A protein surface made of exposed aromatic and aliphatic side chains, glycines and scattered polar groups poses a mixed chemical problem: a binder must cover the greasy patches while leaving the polar groups paired or in water. The target here, a bacterial ester cyclase, presented such a site to a 63-residue minibinder.

Target sequence: MFSSYFSIMSSVLEAAKKFYEVYNDKKLDLIDSIFTDDYVGHVNAHDIVGSANAKGFIGGFLEGIPNAFYDVKESFVNGDKVTCRWVCTGTQTGNFYGMPATNKDVNVNGITIFRIADGKIAELWNVWDQFTLVEQLKA

Starting binder sequence: MLSEEAKELLKKILANAVFSAMIQNGTEVRANPEKYKKDPEFKKKADEMAKLLSDLFDEIQAE

This is the structural model for those sequences.
């Protein structure tokens, strides 16, 4: 019982951690394998449906901020969900969704809730402080 | 006539809205590399939108 419970919690947490490995370790190849076939990401005002769109979004972010680093401050596991509170830092040295490099540093907060199914990310809800990001880049 | 404070608030609001649109357009293009390469109408719309948004974002920063 305890060993099974611990294994389930570890698996759910490990699946969520792979999301941040894509950013922190620049492992874009993981995008093809970390999501379920029916994945949906709810990122602020955008729904990112499927792995191709996730690769598009994450790829665009890392092109603009290639040294982006997600520092996960807290994680909470409850059943098939993982909640992560994080801080993302980096420097915009690349083209960021059409915005030429500003060379400005970014430091923004966010929270992501992951729903895990079959050891993969099936859905996520991500709210992050876009207003602060834009203000930092225009400063 | 808008106060200077109100004008600055509007610039922040508009810059954020434009940035959101830039993310959406950029994500769609990057998610569809074969379509971007092979469909001239898709490419034309994407490039025109990217230029419009980039120009608008720069303009909002000006003055």
């Amino acid at each position: 019982m305890f060993s099974s419970y611990f294994s389930i919690m570890s698996s759910v947490l490990e699946a969520a951690k792979k999301f941040y490995e894509v950013y922190n370790d620049k492992k874009l190849d993981l995008i093809d394998s970390i999501f379920t076939d029916d994945y949906v990401g709810h990122v602020n005002a955008h729904d990112i449906v499927g792995s191709a769109n996730a690769k598009g979004f994450i790829g665009g972010f890392l092109e603009g901020i290639p040294n982006a680093f997600y520092d996960v401050k807290e994680s909470f596991v409850n059943g098939d969900k993982v909640t992560c509170r994080w801080v993302c830092t980096g420097t915009q040295t690349g083209n960021f969704y059409g915005m030429p490099a500003t060379n400005k540093d970014v430091n923004v907060n966010g929270i992501t809730i992951f729903r895990i199914a079959d050891g993969k990310i099936a859905e996520l809800w991500n709210v992050w402080d876009q207003f602060t990001l834009v203000e930092q880049l225009k400063a | 006539m808008l106060s200077e404070e109100a004008k600055e608030l509007l610039k922040k609001i508009l810059a954020n809205a434009v940035f959101s649109a830039m993310i959406q357009n950029g994500t769609e293009v990057r998610a569809n590399p074969e379509k971007y390469k092979k469909d001239p109408e898709f490419k034309k719309k994407a490039d025109e939108m990217a230029k419009l948004l980039s120009d608008l974002f720069d303009e909002i920063q000006a003055e």

All structures and effects on binding described here were predicted by computation, and none was measured in a laboratory. The starting binder met the target through helix 1, from its K12 to its A31, and through part of helix 3. Each mutant was compared with the baseline, the best design up to that point.

## Mutant 1: S20T

Binder S20, in helix 1, formed a hydrogen bond with target Q130. With S20T the design ranked about the same, and the baseline was kept. Threonine preserved the bond and also touched target H46, suggesting that there was room for its extra methyl group but little to gain from it.

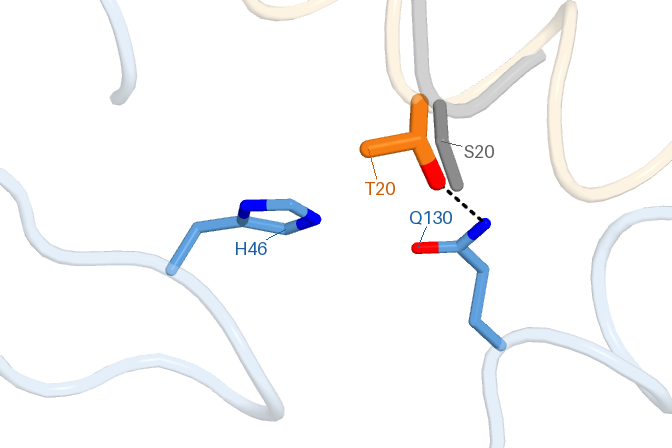
S20T beside target H46 and Q130, with the old side chain in gray, the new one in orange and target residues in blue. Only one of the repeated predictions is pictured each time, with dashes for its possible hydrogen bonds; some don't hold up in repeat predictions, and the text doesn't count them.

## Mutant 2: A31L

A31L enlarged a helix 1 alanine that rested against target A52 and N53. The mutant ranked worse and was dropped. It could not be placed reliably on the target, so no new contacts could be assigned. Leucine may have been too bulky for this close approach between helices.

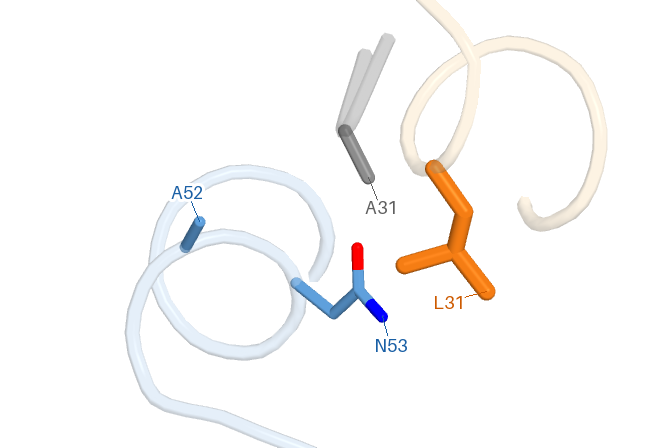
A31L with target A52 and N53.

## Mutant 3: L9K and Q61M

L9K changed a helix 1 residue with no consistent target contact, and Q61M a helix 3 residue that lay against target K138. Together they ranked better and entered the baseline. K9 likewise found no lasting partner, while M61 kept the contact with target K138. Methionine may have suited the hydrocarbon part of that lysine, and K9 may have suited solvent exposure, but neither mutation was tested alone.

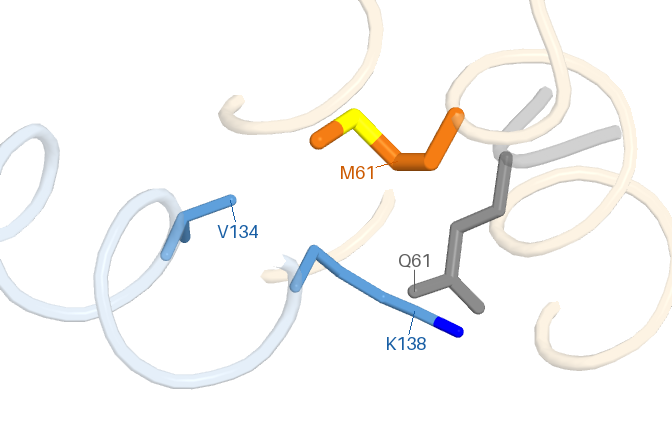
Q61M with target V134 and K138.

## Mutant 4: N16Y and T27N

N16Y replaced a helix 1 asparagine that hydrogen-bonded to target Q130 and touched target F131 and V134. Farther along, T27N replaced a threonine lying against target N53, G56 and F57. This pair ranked far worse and was rejected, with no dependable model of the complex. Tyrosine probably could not reproduce asparagine's compact hydrogen bonding, although T27N may also have contributed.

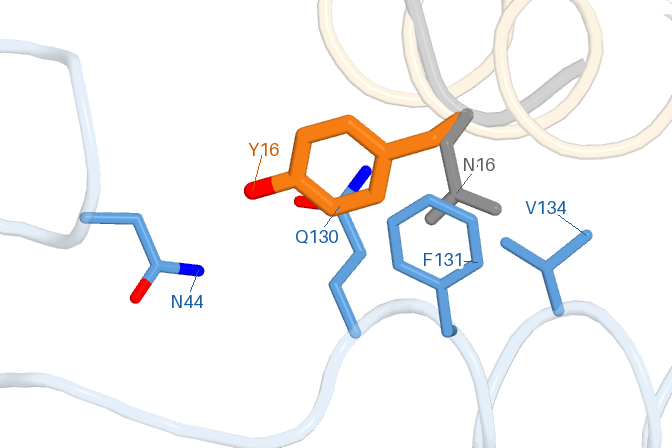
N16Y laid onto the earlier design's pose, with target N44, Q130, F131 and V134.

## Mutant 5: A15F and M61F

A15F and M61F placed aromatic rings on helices 1 and 3, where the alanine had grazed target V134 and the methionine had met target K138. The result ranked far worse, leaving the baseline unchanged. Its position on the target was uncertain. One or both rigid rings may have crowded the target helix carrying those residues.

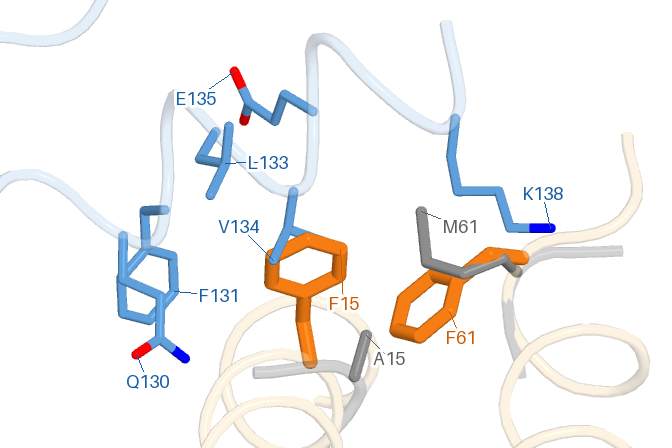
A15F and M61F laid onto the earlier design's pose, with target Q130, F131, L133, V134, E135 and K138.

## Mutant 6: F57L

The binder's F57, in helix 3, contacted target M99 and V134. F57L ranked better and was carried forward. Leucine lay against target V134 and K138. Elsewhere, binder A15 and M61 gained contact with target F131, and binder I23 with target H46, while binder N16 lost target V134 and binder M22 lost target G98. The smaller side chain plausibly let both helices settle into a better fit.

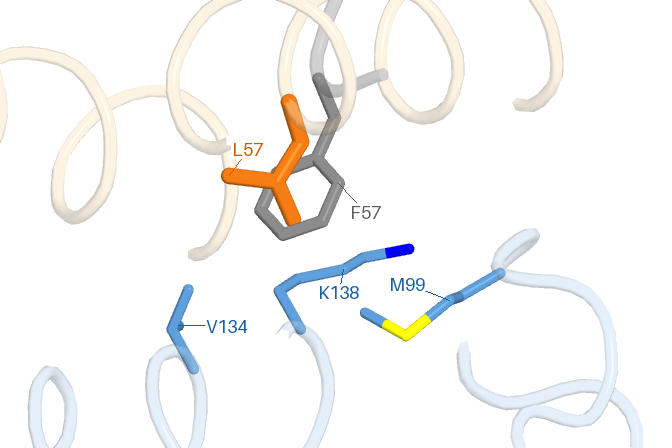
Binder mutation F57L with target M99, V134 and K138.

## Mutant 7: F19Y and A31I

F19Y added a hydroxyl to a helix 1 ring surrounded by target F96, M99, Q130, L133 and V134, and A31I enlarged the alanine beside target N53. The mutant ranked far worse and was discarded.

The binder shifted, with its Y19 against target M99, V134 and K138. Its I31 reached target H46, I48 and F57 and made a backbone hydrogen bond to target N53. Binder N16 lost its backbone bond to target Q130 and gained a hydrogen bond to target E135. The cost of burying a hydroxyl, the bulk of isoleucine, or both could have driven the shift.

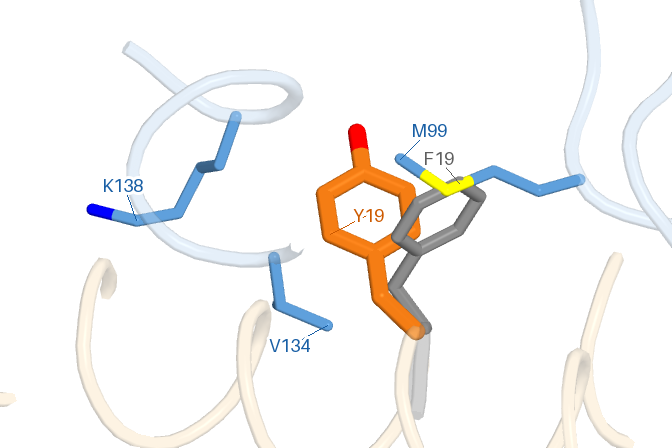
F19Y with target M99, V134 and K138, the old binder laid onto the new pose.

## Mutant 8: L57F, D58N and M61Q

In helix 3, L57F and M61Q restored starting residues, and D58N removed a charge. Binder L57 had touched target V134 and K138, binder D58 had formed a salt bridge with that lysine, and binder M61 had spanned target F131, V134, E135 and K138. The combination ranked far worse and was not kept.

The phenylalanine returned to target M99 and V134, the asparagine had no stable partner, and the glutamine touched only target K138. Helix 1 also lost contacts with target F131 and H46. Losing both the salt bridge and nonpolar coverage probably mattered, though their shares were not separable.

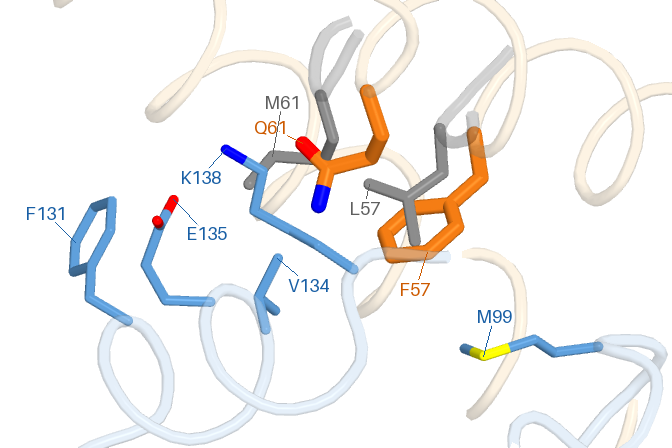
M61Q and L57F with target M99, F131, V134, E135 and K138.

## Mutant 9: K9L and Q24M

K9L reverted a helix 1 position without a regular target partner, while Q24M replaced a glutamine that touched and hydrogen-bonded to target H46. The pair ranked worse, so the baseline stood. L9 remained unengaged, M24 met target H46 without the bond, and binder I23 lost contact with that histidine. Either the missing polar interaction or an exposed leucine could have been responsible.

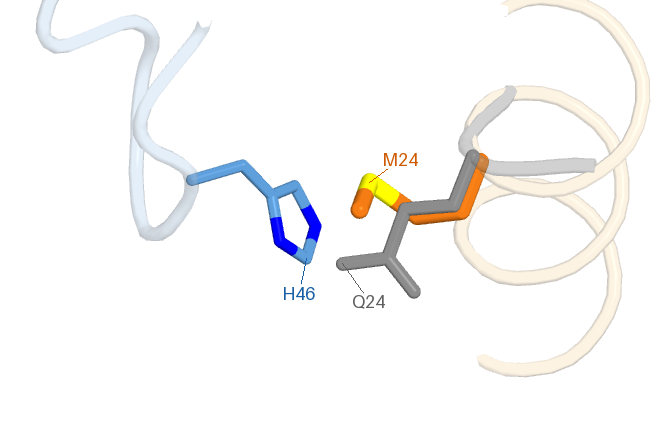
Q24M with target H46.

## Mutant 10: I23T, G26T and A50S

In helix 1, I23T altered a residue touching target H46, F57 and Y97, and G26T gave a side chain to a glycine that only brushed target Y97. In helix 3, A50S altered a residue in marginal contact with target G98. This mutant ranked better and became the baseline.

T23 retained target F57 and Y97, T26 rested against target Y97, and S50 remained marginal. Binder F19 also gained target Y97, and binder M22 regained target G98. Fuller coverage of this target loop was a likely reason, but no single mutation could be credited.

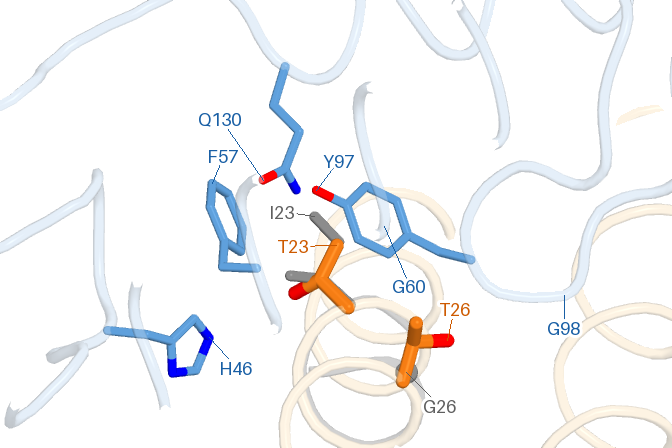
I23T and G26T with target H46, F57, G60, Y97, G98 and Q130.

## Mutant 11: Q24M

Q24M was next made alone, in a baseline where the glutamine touched target H46 without a hydrogen bond. It ranked worse and was set aside. Methionine kept that contact, and binder K12 gained a salt bridge with target E135, but binder A15, T23 and L57 lost target F131, F57 and V134, respectively. The cost therefore seemed to involve the wider fit, and could not be put down to a lost hydrogen bond.

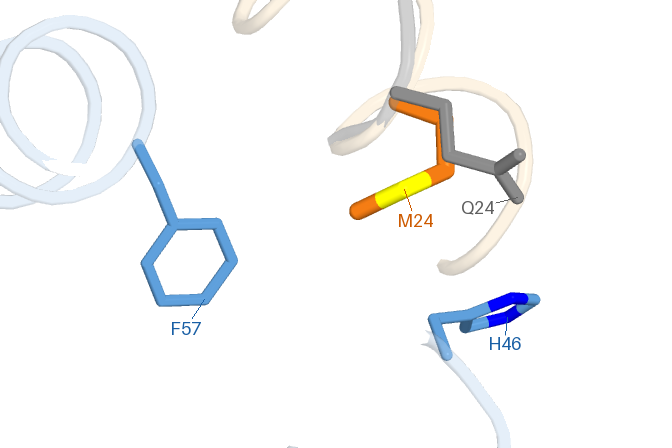
Q24M with target H46 and F57.

## Mutant 12: F19N and T23M

F19N removed the ring nestled among target F96, Y97, M99, W128, Q130, L133 and V134, and T23M lengthened its helix 1 neighbour beside target F57 and Y97. The design ranked far worse and was dropped. No trustworthy bound arrangement emerged. A small, polar asparagine probably could not fill this largely hydrophobic pocket, although an effect of T23M could not be excluded.

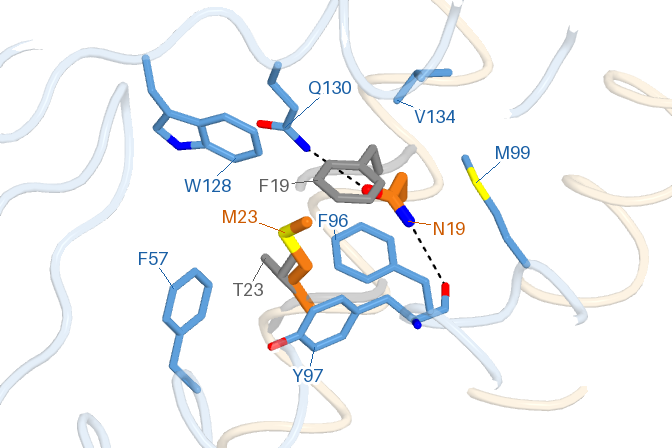
F19N and T23M with target F57, F96, Y97, M99, W128, Q130 and V134.

## Mutant 13: M22Q

Binder M22, in helix 1, lay along the target loop at Y97, G98 and M99. M22Q ranked worse, and methionine was retained. Glutamine touched target Y97 and G98 and hydrogen-bonded to the tyrosine's backbone, but lost target M99, which binder L57 now contacted. The new bond apparently did not repay the loss of nonpolar contact and the cost of taking an amide out of water.

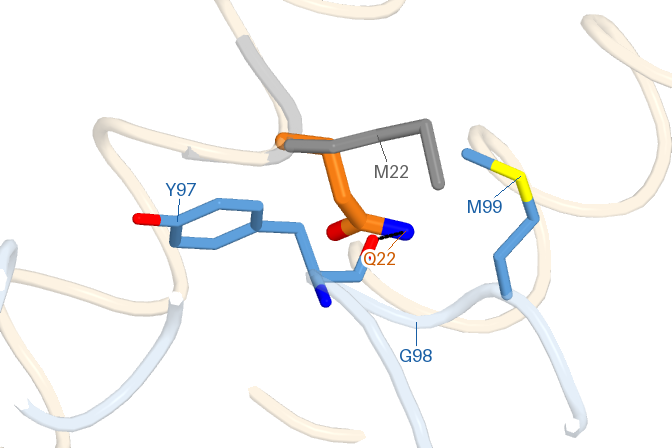
M22Q with target Y97, G98 and M99.

## Mutant 14: M22Q and T27L

M22Q, at the same target loop, was combined with T27L, which replaced the threonine against target N53, G56 and F57. This mutant ranked far worse, had no reliable placement and was rejected. Because M22Q alone had been less damaging, the further decline pointed to T27L, at least in this combination. Leucine may have been too large to sit so near the target helix.

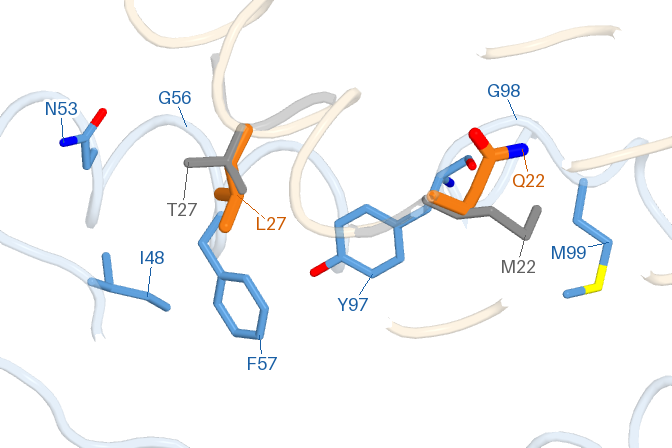
T27L and M22Q laid onto the earlier design's pose, with target I48, N53, G56, F57, Y97, G98 and M99.

## Mutant 15: K12L

K12L removed the charge from a helix 1 residue that leaned on target F131. It ranked worse and was not adopted. Leucine touched target F131 and E135, and binder N16 gained target V134, but binder A15, T23 and L57 lost target F131, F57 and V134, respectively. Lysine may have better suited a spot between an aromatic ring and an acid, even though it formed no salt bridge in this baseline.

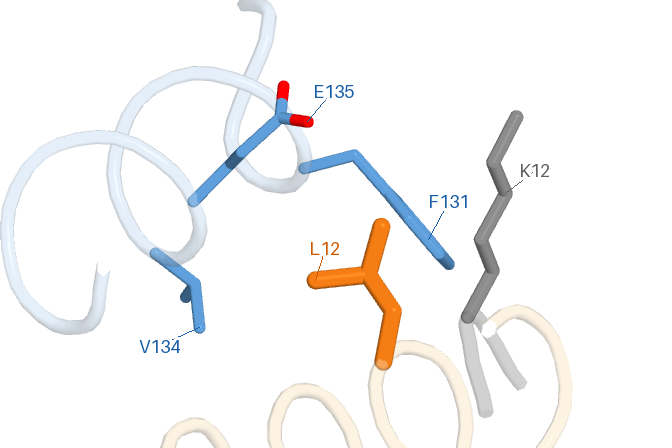
K12L with target F131, V134 and E135.

## Mutant 16: M22V and T26M

M22V shortened the side chain running along target Y97, G98 and M99, while T26M lengthened the one against target Y97. The pair ranked far worse, and the baseline held. The complex was too uncertain for contacts to explain the result. Valine may have fallen short of the loop, or methionine may have crowded it.

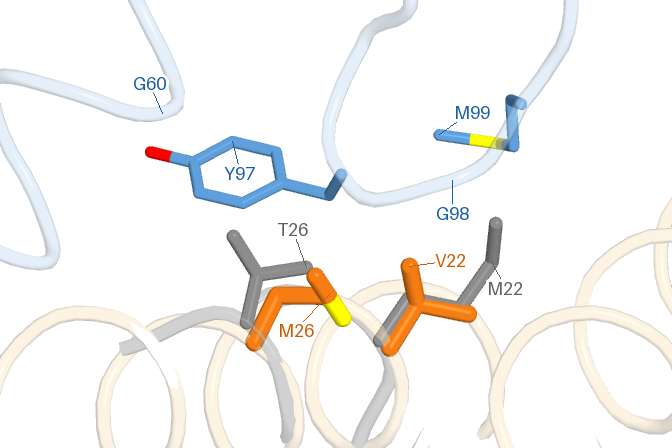
M22V and T26M laid onto the earlier design's pose, with target G60, Y97, G98 and M99.

## The final design and the target's preferences

Mutant 10 was the best design overall and ranked far better than the start. It carried L9K, I23T, G26T, A50S, F57L and Q61M, and its interface was predicted with confidence.

Final binder sequence: MLSEEAKEKLKKILANAVFSAMTQNTTEVRANPEKYKKDPEFKKKADEMSKLLSDLLDEIMAE

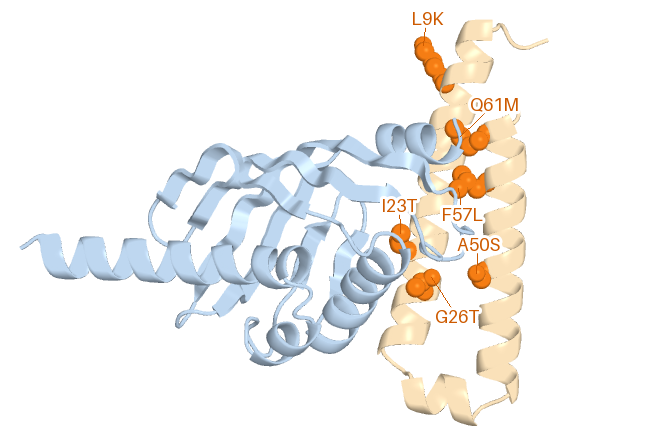
The final complex, with the target in pale blue, the binder in pale orange and side chains that differ from the start as orange spheres.

The predictions favored a hydrophobic centre on helix 1, with binder F19 in the pocket lined by target F96, M99, W128, L133 and V134, and binder M22 along the target loop from Y97 to M99. Threonines at binder positions 23, 26 and 27 together covered target Y97 and F57, and small alanines at 15 and 31 sat against the target helices. Polar binder residues flanked this centre: N16 and either serine or threonine at 20 hydrogen-bonded to target Q130, Q24 met target H46, and K12 lay against target F131. On helix 3, the favored arrangement was aliphatic L57 and M61 around target V134 and K138, with binder D58 pairing with that lysine.

The predictions disfavored glutamine at binder position 22, leucine at 12 or 31, and methionine at 24. On evidence from combined mutations only, they also argued against a more polar residue at 19, aromatic rings at 15, 16 or 61, leucine at 27, and loss of the charge at 58. Overall, they favored nonpolar side chains sized to the available space, with polar partners kept around them.